# Nanobody variants against a DUF7662 domain-containing protein

The site on this DUF7662 domain-containing protein from Bacillota poses a problem of mixed chemistry. Its helices and loops place isoleucines and a tyrosine among charged and amide side chains, so a binder must cover nonpolar surface while leaving polar groups with partners or access to water.

Target sequence: MAKGDKYIGLKRYLQSSTAPIVTLSFNDIEQIIGNILPKSAYVHAEVWWANDYTHSQAIAWIDAGYETDYVTDTYKDEKITFVKR

Starting nanobody (VHH): EVQLVESGGGLVQPGGSLRLSCAASGFTSSIVRMGWFRQAPGQEREFVALIMLGIPFSDYSDSARGRFTISRDNAKNTVYLQMNSLKPEDTGVYFCAAGGFGYGGYPDGFAYWGQGTQVTVSS

Predicted complex (target, then binder):
């Protein structure tokens, strides 16, 4: 098990982006981080993907300068949209 | 079976360039990224660069960024590492690696490794 943040790959991906809006499927994110997303990301998506800095995953995208878009329909399609702050 | 074969290593003067190749075969759908690592004598293997196979994304160690470029030829199932502005501290054995899903962290999680190709940067 490698030391460090499970979601640092997502942070690095978003840090490398200049796009104001980035939409990724959950599968894309799993490839980026090299691991499956937890069940909560799929089943309780509206909470898991929230911009709550107490969540280790949210630290990754917030520190990269992005916030999740609060459109619940993308969660049902197993996609998430990040908007640059 | 997954096989990775590196080539393109050699002796080069400081400031010079080399292009490494990694020919891959036997990939399954679970293989999602390839990368390059290097190891100097007496040191641990260190990350150099990675490229995702299904998403247009590449990343680099701080020491490689700006000097090295990882790229891929899908038709030949081959990954390249273009190394420019080489320094003596880049000397080492360069390993190609491939990885799938697992509990490894970024940039780790590489399960398959080549035998390595020697790069020596010396005057």
């Amino acid at each position: 098990m490698a030391k460090g943040d499970k979601y640092i790959g997502l942070k690095r991906y978003l840090q490398s982006s200049t796009a104001p809006i980035v939409t990724l499927s959950f599968n894309d994110i799993e490839q980026i981080i090299g691991n499956i997303l937890p069940k909560s990301a799929y089943v309780h998506a509206e909470v898991w993907w929230a911009n709550d800095y107490t969540h280790s995953q949210a630290i990754a995208w917030i520190d990269a300068g992005y916030e999740t878009d609060y459109v619940t329909d993308t969660y049902k399609d197993e996609k998430i949209t990040f908007v640059k702050r | 079976e997954v096989q990775l074969v590196e080539s393109g290593g050699g002796l080069v003067q400081p400031g010079g360039s080399l292009r490494l190749s990694c020919a891959a075969s036997g990939f399954t759908s679970s293989i999602v990224r390839m990368g390059w690592f290097r190891q100097a004598p007496g040191q641990e293997r260190e990350f150099v660069a990675l490229i995702m196979l299904g998403i247009p994304f590449s990343d680099y160690s701080d020491s490689a960024r700006g000097r090295f470029t990882i790229s891929r030829d899908n038709a030949k199932n081959t990954v390249y590492l273009q190394m420019n502005s080489l320094k003596p501290e880049d000397t080492g054995v360069y390993f190609c690696a491939a990885g799938g899903f697992g509990y490894g962290g970024y940039p780790d999680g590489f399960a398959y490794w080549g035998q390595g190709t020697q790069v020596t940067v010396s005057s």

All structures and outcomes described here are computed, and none is measured. Residues are numbered sequentially along each chain, not by an antibody scheme.

## CDR2 and the start of CDR3

The Ile55Phe/Gly100Asn variant leaves predicted affinity about the same. In CDR2, Ile55 lies against target Asp28, Gln31 and Ile32, and phenylalanine exchanges the Gln31 contact for one with Tyr13. In CDR3, Asn100 only grazes target Gly34, as glycine does. The starting sequence remains the working design.

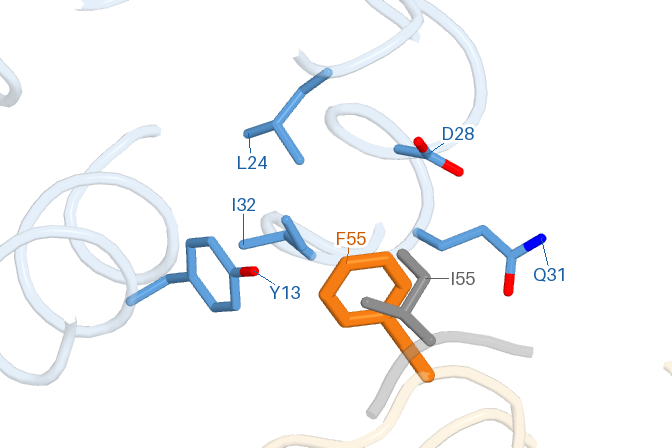
Ile55Phe is shown near target Tyr13, Asp28, Gln31 and Ile32, with the old side chain gray, the new one orange and target residues blue. Here and below, any dashes link polar atoms that lie close in one sampled model; the discussion ignores those that don't recur across predictions.

Asp59Gln, in CDR2, is predicted to destabilize the complex greatly and is not kept. Asp59 forms a salt bridge with target Arg12, whereas the variant has no reliably modelled binding position. A neutral amide probably cannot replace the carboxylate's attraction to arginine.

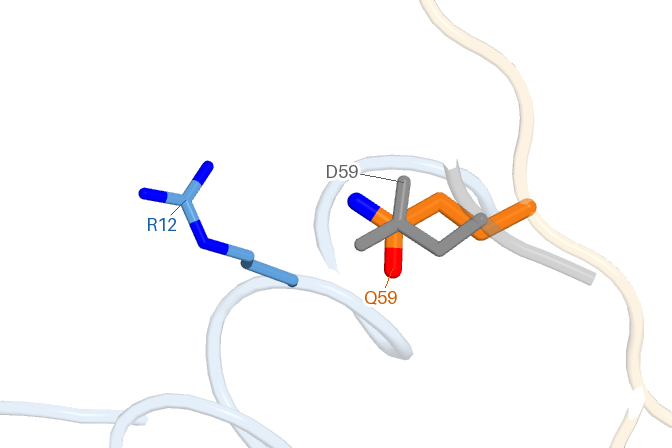
Asp59Gln is shown with target Arg12.

With Gly100Thr, predicted affinity decreases sharply, so glycine stays. Gly100 hardly meets target Gly34, and the variant cannot be placed with confidence, so contacts do not explain the loss. The loop may need a backbone shape that is accessible to glycine and asparagine but difficult for β-branched threonine.

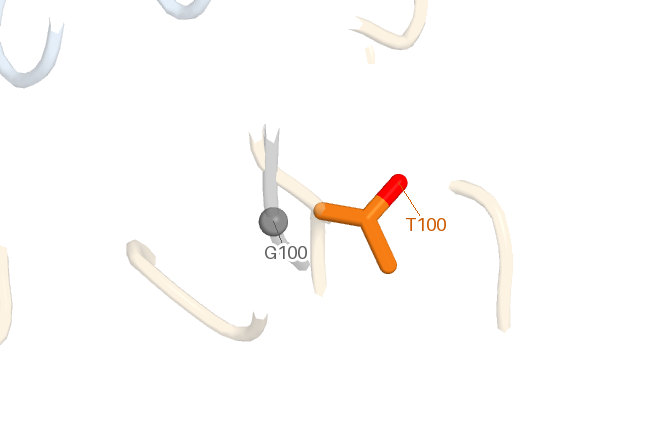
Gly100Thr is shown with no target residue near enough to draw.

## CDR1 and CDR2 beside target Gln31 and Ile32

Val32Thr/Met52Leu is predicted to stabilize the complex and becomes the working design. In CDR1, Val32 rests against target Gln31, which Thr32 only brushes. In CDR2, Met52 contacts target Gln31 and Ile32, while Leu52 keeps only Ile32. Binder Arg33 gains a hydrogen bond to the backbone of target Ile32, which may outweigh the reduced packing. Neither mutation can be credited alone.

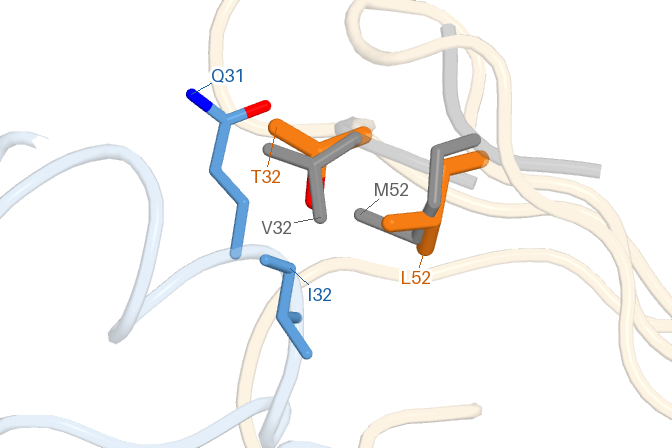
Val32Thr/Met52Leu is shown with target Gln31 and Ile32.

Adding Gly54Asn in CDR2 increases predicted affinity, and the mutation is carried forward. Glycine makes only marginal contact with target Gln31, whereas asparagine forms a hydrogen bond to it. Giving this polar residue another partner is the likely source of the gain.

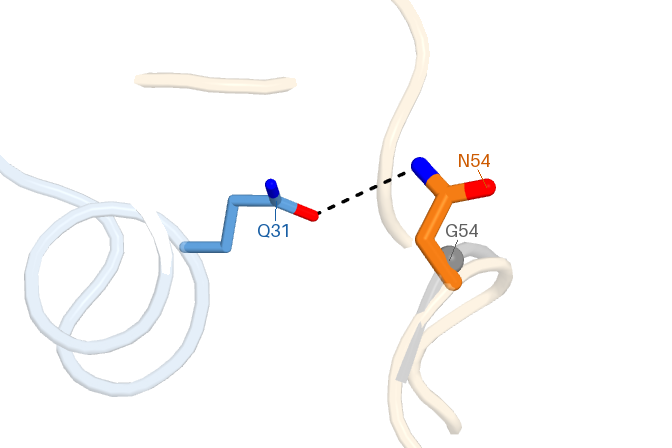
Gly54Asn is shown with target Gln31.

## CDR3 and the CDR2 contact with target Ile32

Gly100Phe/Tyr106Ala, both in CDR3, is predicted to destabilize the complex severely and is set aside. Tyr106 had covered target Ile8 and Gly9, and neither new residue holds a steady contact. The binder shifts, losing the hydrogen bonds from its Arg33 and Asn54. New contacts, including a hydrogen bond from binder Thr32 to target Gln31, evidently do not compensate. Either mutation could be responsible.

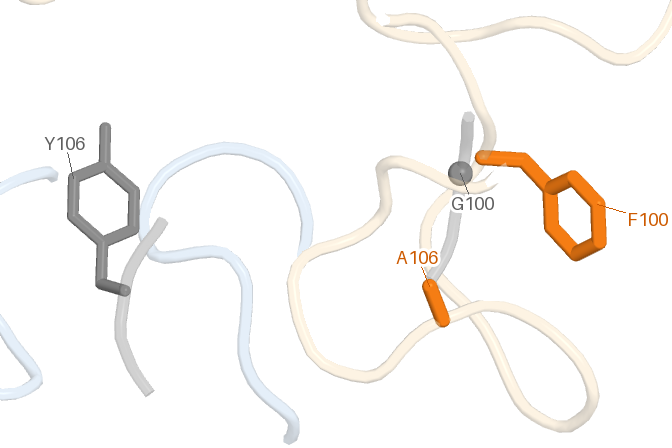
Gly100Phe/Tyr106Ala is shown with the old binder overlaid on the new pose and no target residue within drawing range.

Predicted affinity increases with Phe101Val, which joins the working design. This CDR3 phenylalanine contacts target Glu30, Gly34 and Asn35. Valine keeps Glu30 and Asn35 and trades Gly34 for Gln31 and Ile36, while binder Tyr106 gains contact with target Arg12. The compact, branched side chain appears to fit better where the target helix gives way to a loop.

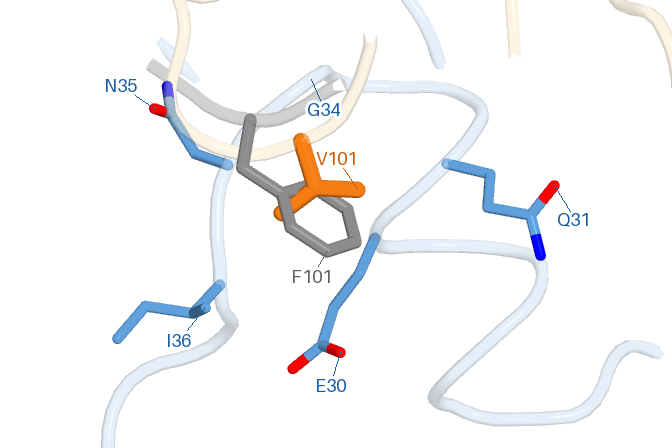
Phe101Val is shown with target Glu30, Gln31, Gly34, Asn35 and Ile36.

Leu52Asn/Asp108Arg brings a large decrease in predicted affinity and is dropped. In the working design, Leu52 sits against target Ile32, and CDR3 Asp108 forms a salt bridge with target Lys3. The variant yields no dependable arrangement of the two chains. It makes a nonpolar contact polar and reverses a paired charge, and these possible costs cannot be separated.

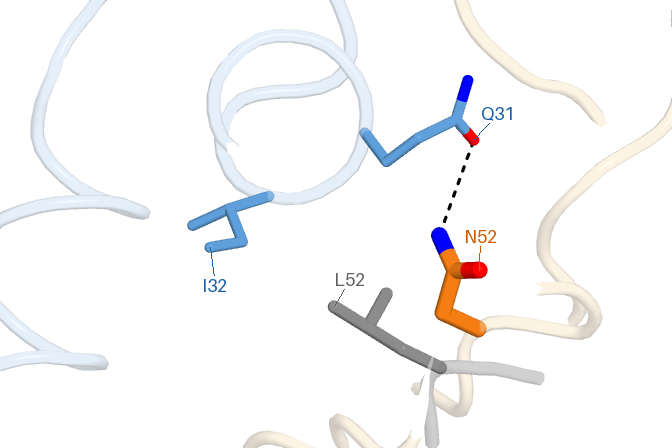
Leu52Asn is shown with target Gln31 and Ile32.

Val101Lys is predicted to destabilize the complex, so valine stays. Lysine forms a salt bridge with target Glu30 and a hydrogen bond with Asn27, but gives up valine's contacts with Gln31 and Ile36. The new polar interactions may not repay the lost packing and the cost of drawing charged groups out of water.

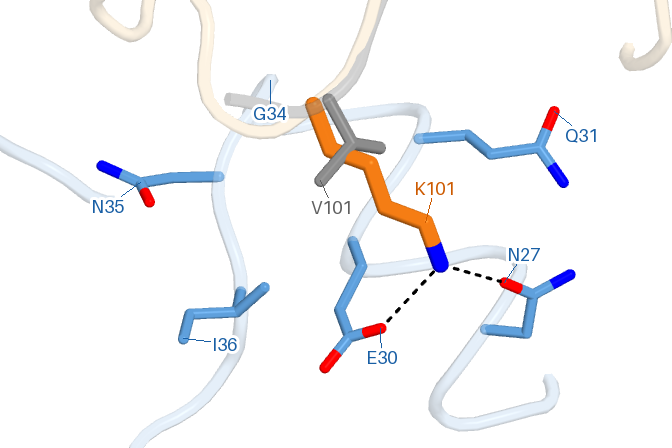
Val101Lys is shown with target Asn27, Glu30, Gln31, Asn35 and Ile36.

Farther along CDR3, Gly105Arg decreases predicted affinity and is not retained. Glycine skims target Ile33, Gly34 and Asn35, and arginine makes similarly faint contact with Gly4, Lys6 and Asn35. Positive charge near target Lys6 or reduced loop flexibility could contribute, but such light contacts settle little.

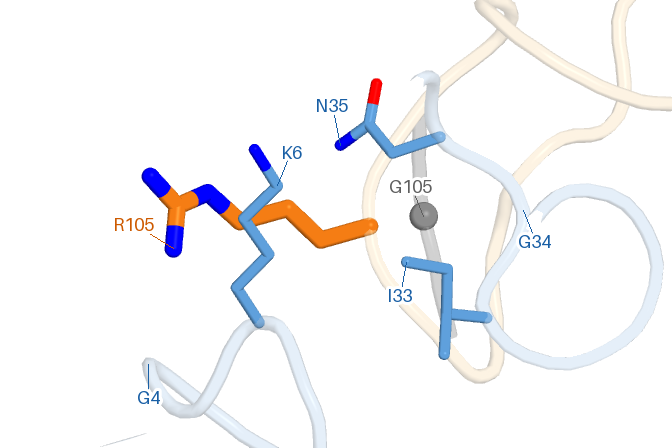
Gly105Arg is shown with target Gly4, Lys6, Ile33, Gly34 and Asn35.

## CDR2 against the target helices

Ile55Pro is predicted to destabilize the complex, leaving the working design unchanged. Proline retains isoleucine's contacts with target Tyr13, Asp28 and Ile32 but not Gln31. That glutamine also loses its hydrogen bond from binder Asn54, although it gains one from binder Thr32. The rigid ring may reshape the loop enough to displace the neighboring asparagine.

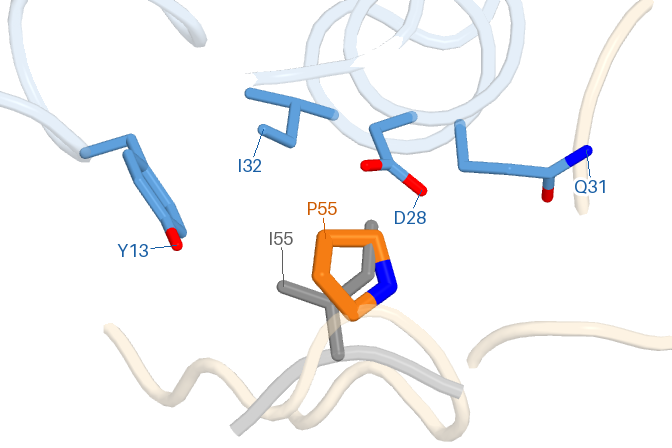
Ile55Pro is shown with target Tyr13, Asp28, Gln31 and Ile32.

For Leu52Phe/Asp59Gln, predicted affinity decreases steeply, and neither mutation is kept. The original residues engage target Ile32 and Arg12, respectively, and no trustworthy pose emerges for the variant. Asp59Gln alone is highly unfavorable in the starting design and may suffice here, so the effect of Phe52 remains unknown.

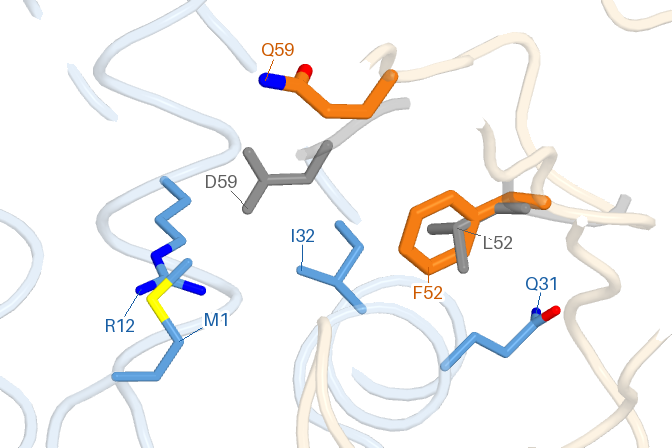
Leu52Phe/Asp59Gln is shown with target Met1, Arg12, Gln31 and Ile32.

## CDR3 side chains and binder position 52

Val101Tyr decreases predicted affinity and is not adopted. Tyrosine contacts target Glu30, Gly34 and Asn35, as phenylalanine does, and lacks valine's contacts with Gln31 and Ile36. Binder Tyr106 also loses target Arg12. Both aromatic rings thus seem to fit less well than valine.

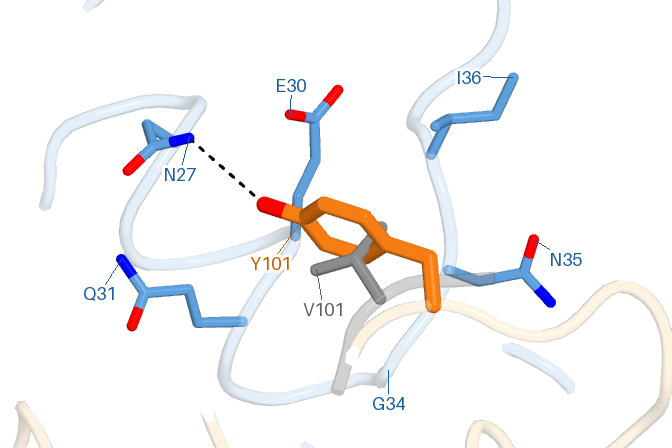
Val101Tyr is shown with target Glu30, Gln31, Gly34, Asn35 and Ile36.

The Gly100Gln/Val101Tyr pair is predicted to destabilize the complex strongly and is discarded. Gln100 has no lasting target contact. Tyr101 lacks the contact with target Ile36 but forms hydrogen bonds to Asn27 and Glu30, and binder Gly105 gains a backbone hydrogen bond with target Gly34. Despite these bonds, the loss exceeds that of Val101Tyr alone, suggesting an added cost from replacing Gly100, perhaps in loop shape.

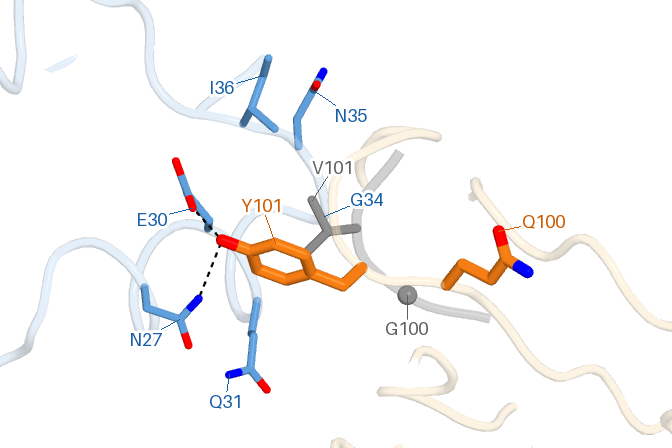
Gly100Gln/Val101Tyr is shown with target Asn27, Glu30, Gln31, Gly34, Asn35 and Ile36.

Leu52Ile/Tyr106Leu greatly decreases predicted affinity and is not carried forward. Binder residue 52 moves from target Ile32 to Gln31, and Leu106 sustains none of tyrosine's contacts with target Ile8, Gly9 and Arg12. The binder shifts, and its Gly102 loses a backbone hydrogen bond with target Gly34. Loss of the broad aromatic ring is a plausible cause, though it is not isolated.

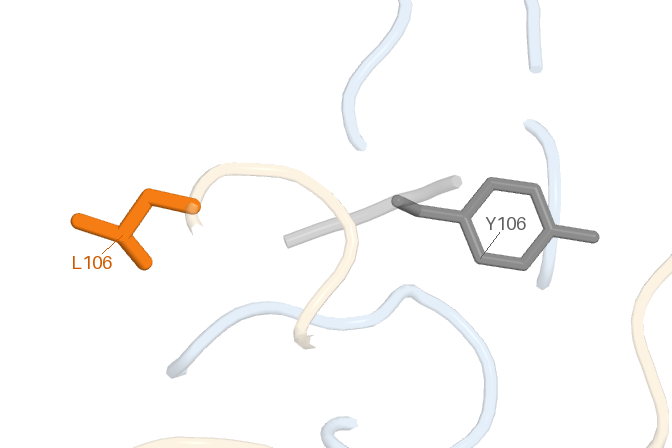
Tyr106Leu is shown with the old binder superimposed on the new pose and no target residue close enough to appear.

With Val101Leu, the complex is predicted to be destabilized, and valine is retained. Leucine touches target Glu30, Gly34 and Asn35 but misses Gln31 and Ile36, and the backbone hydrogen bond between binder Gly102 and target Gly34 disappears. Since both side chains are nonpolar, size and branching probably make the difference.

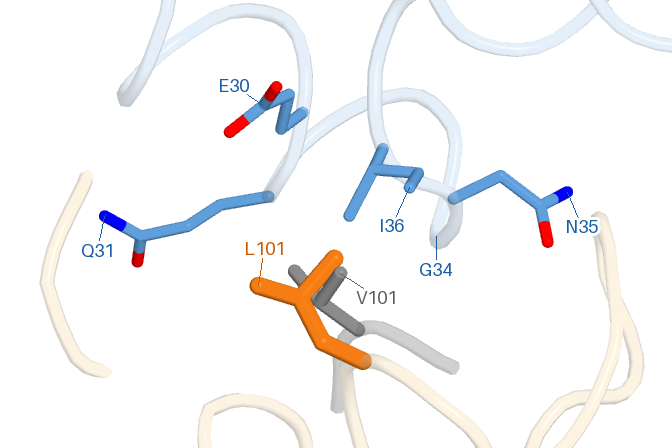
Val101Leu is shown with target Glu30, Gln31, Gly34, Asn35 and Ile36.

## The whole interface

The best design of the series carries Val32Thr/Met52Leu/Gly54Asn/Phe101Val. Its predicted affinity is far higher than that of the start, and its interface is modelled with confidence.

Final sequence: EVQLVESGGGLVQPGGSLRLSCAASGFTSSITRMGWFRQAPGQEREFVALILLNIPFSDYSDSARGRFTISRDNAKNTVYLQMNSLKPEDTGVYFCAAGGVGYGGYPDGFAYWGQGTQVTVSS

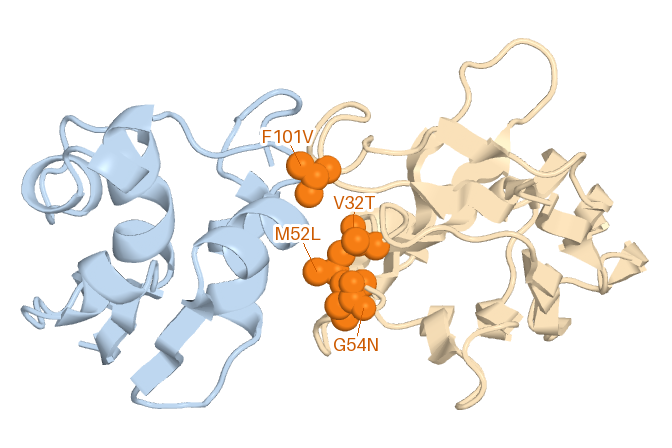
The final complex is shown with the target pale blue, the binder pale orange and side chains that differ from the start as orange spheres.

Around target Gln31 and Ile32, the predictions favor nonpolar packing bordered by hydrogen bonds. Binder Leu52 and Thr32, favored as a pair, provide packing alongside Ile55, while Arg33 bonds to the target backbone and Asn54 to Gln31. Around target Arg12, they favor an acidic residue at binder position 59, with aromatic Phe57 and Tyr106 also lying against the arginine. Phe57 is never varied, and support for Tyr106, as for Asp108 opposite target Lys3, comes only from paired mutations. Beside the target loop, they favor a small, branched valine at binder position 101, which reaches target Ile36 and preserves the backbone bond from binder Gly102 to target Gly34.

The predictions argue against neutralizing binder Asp59, placing longer or aromatic side chains at 101, and introducing proline at 55 or arginine at 105. They favor keeping glycine at 100, where asparagine is the only tested replacement that appears tolerated.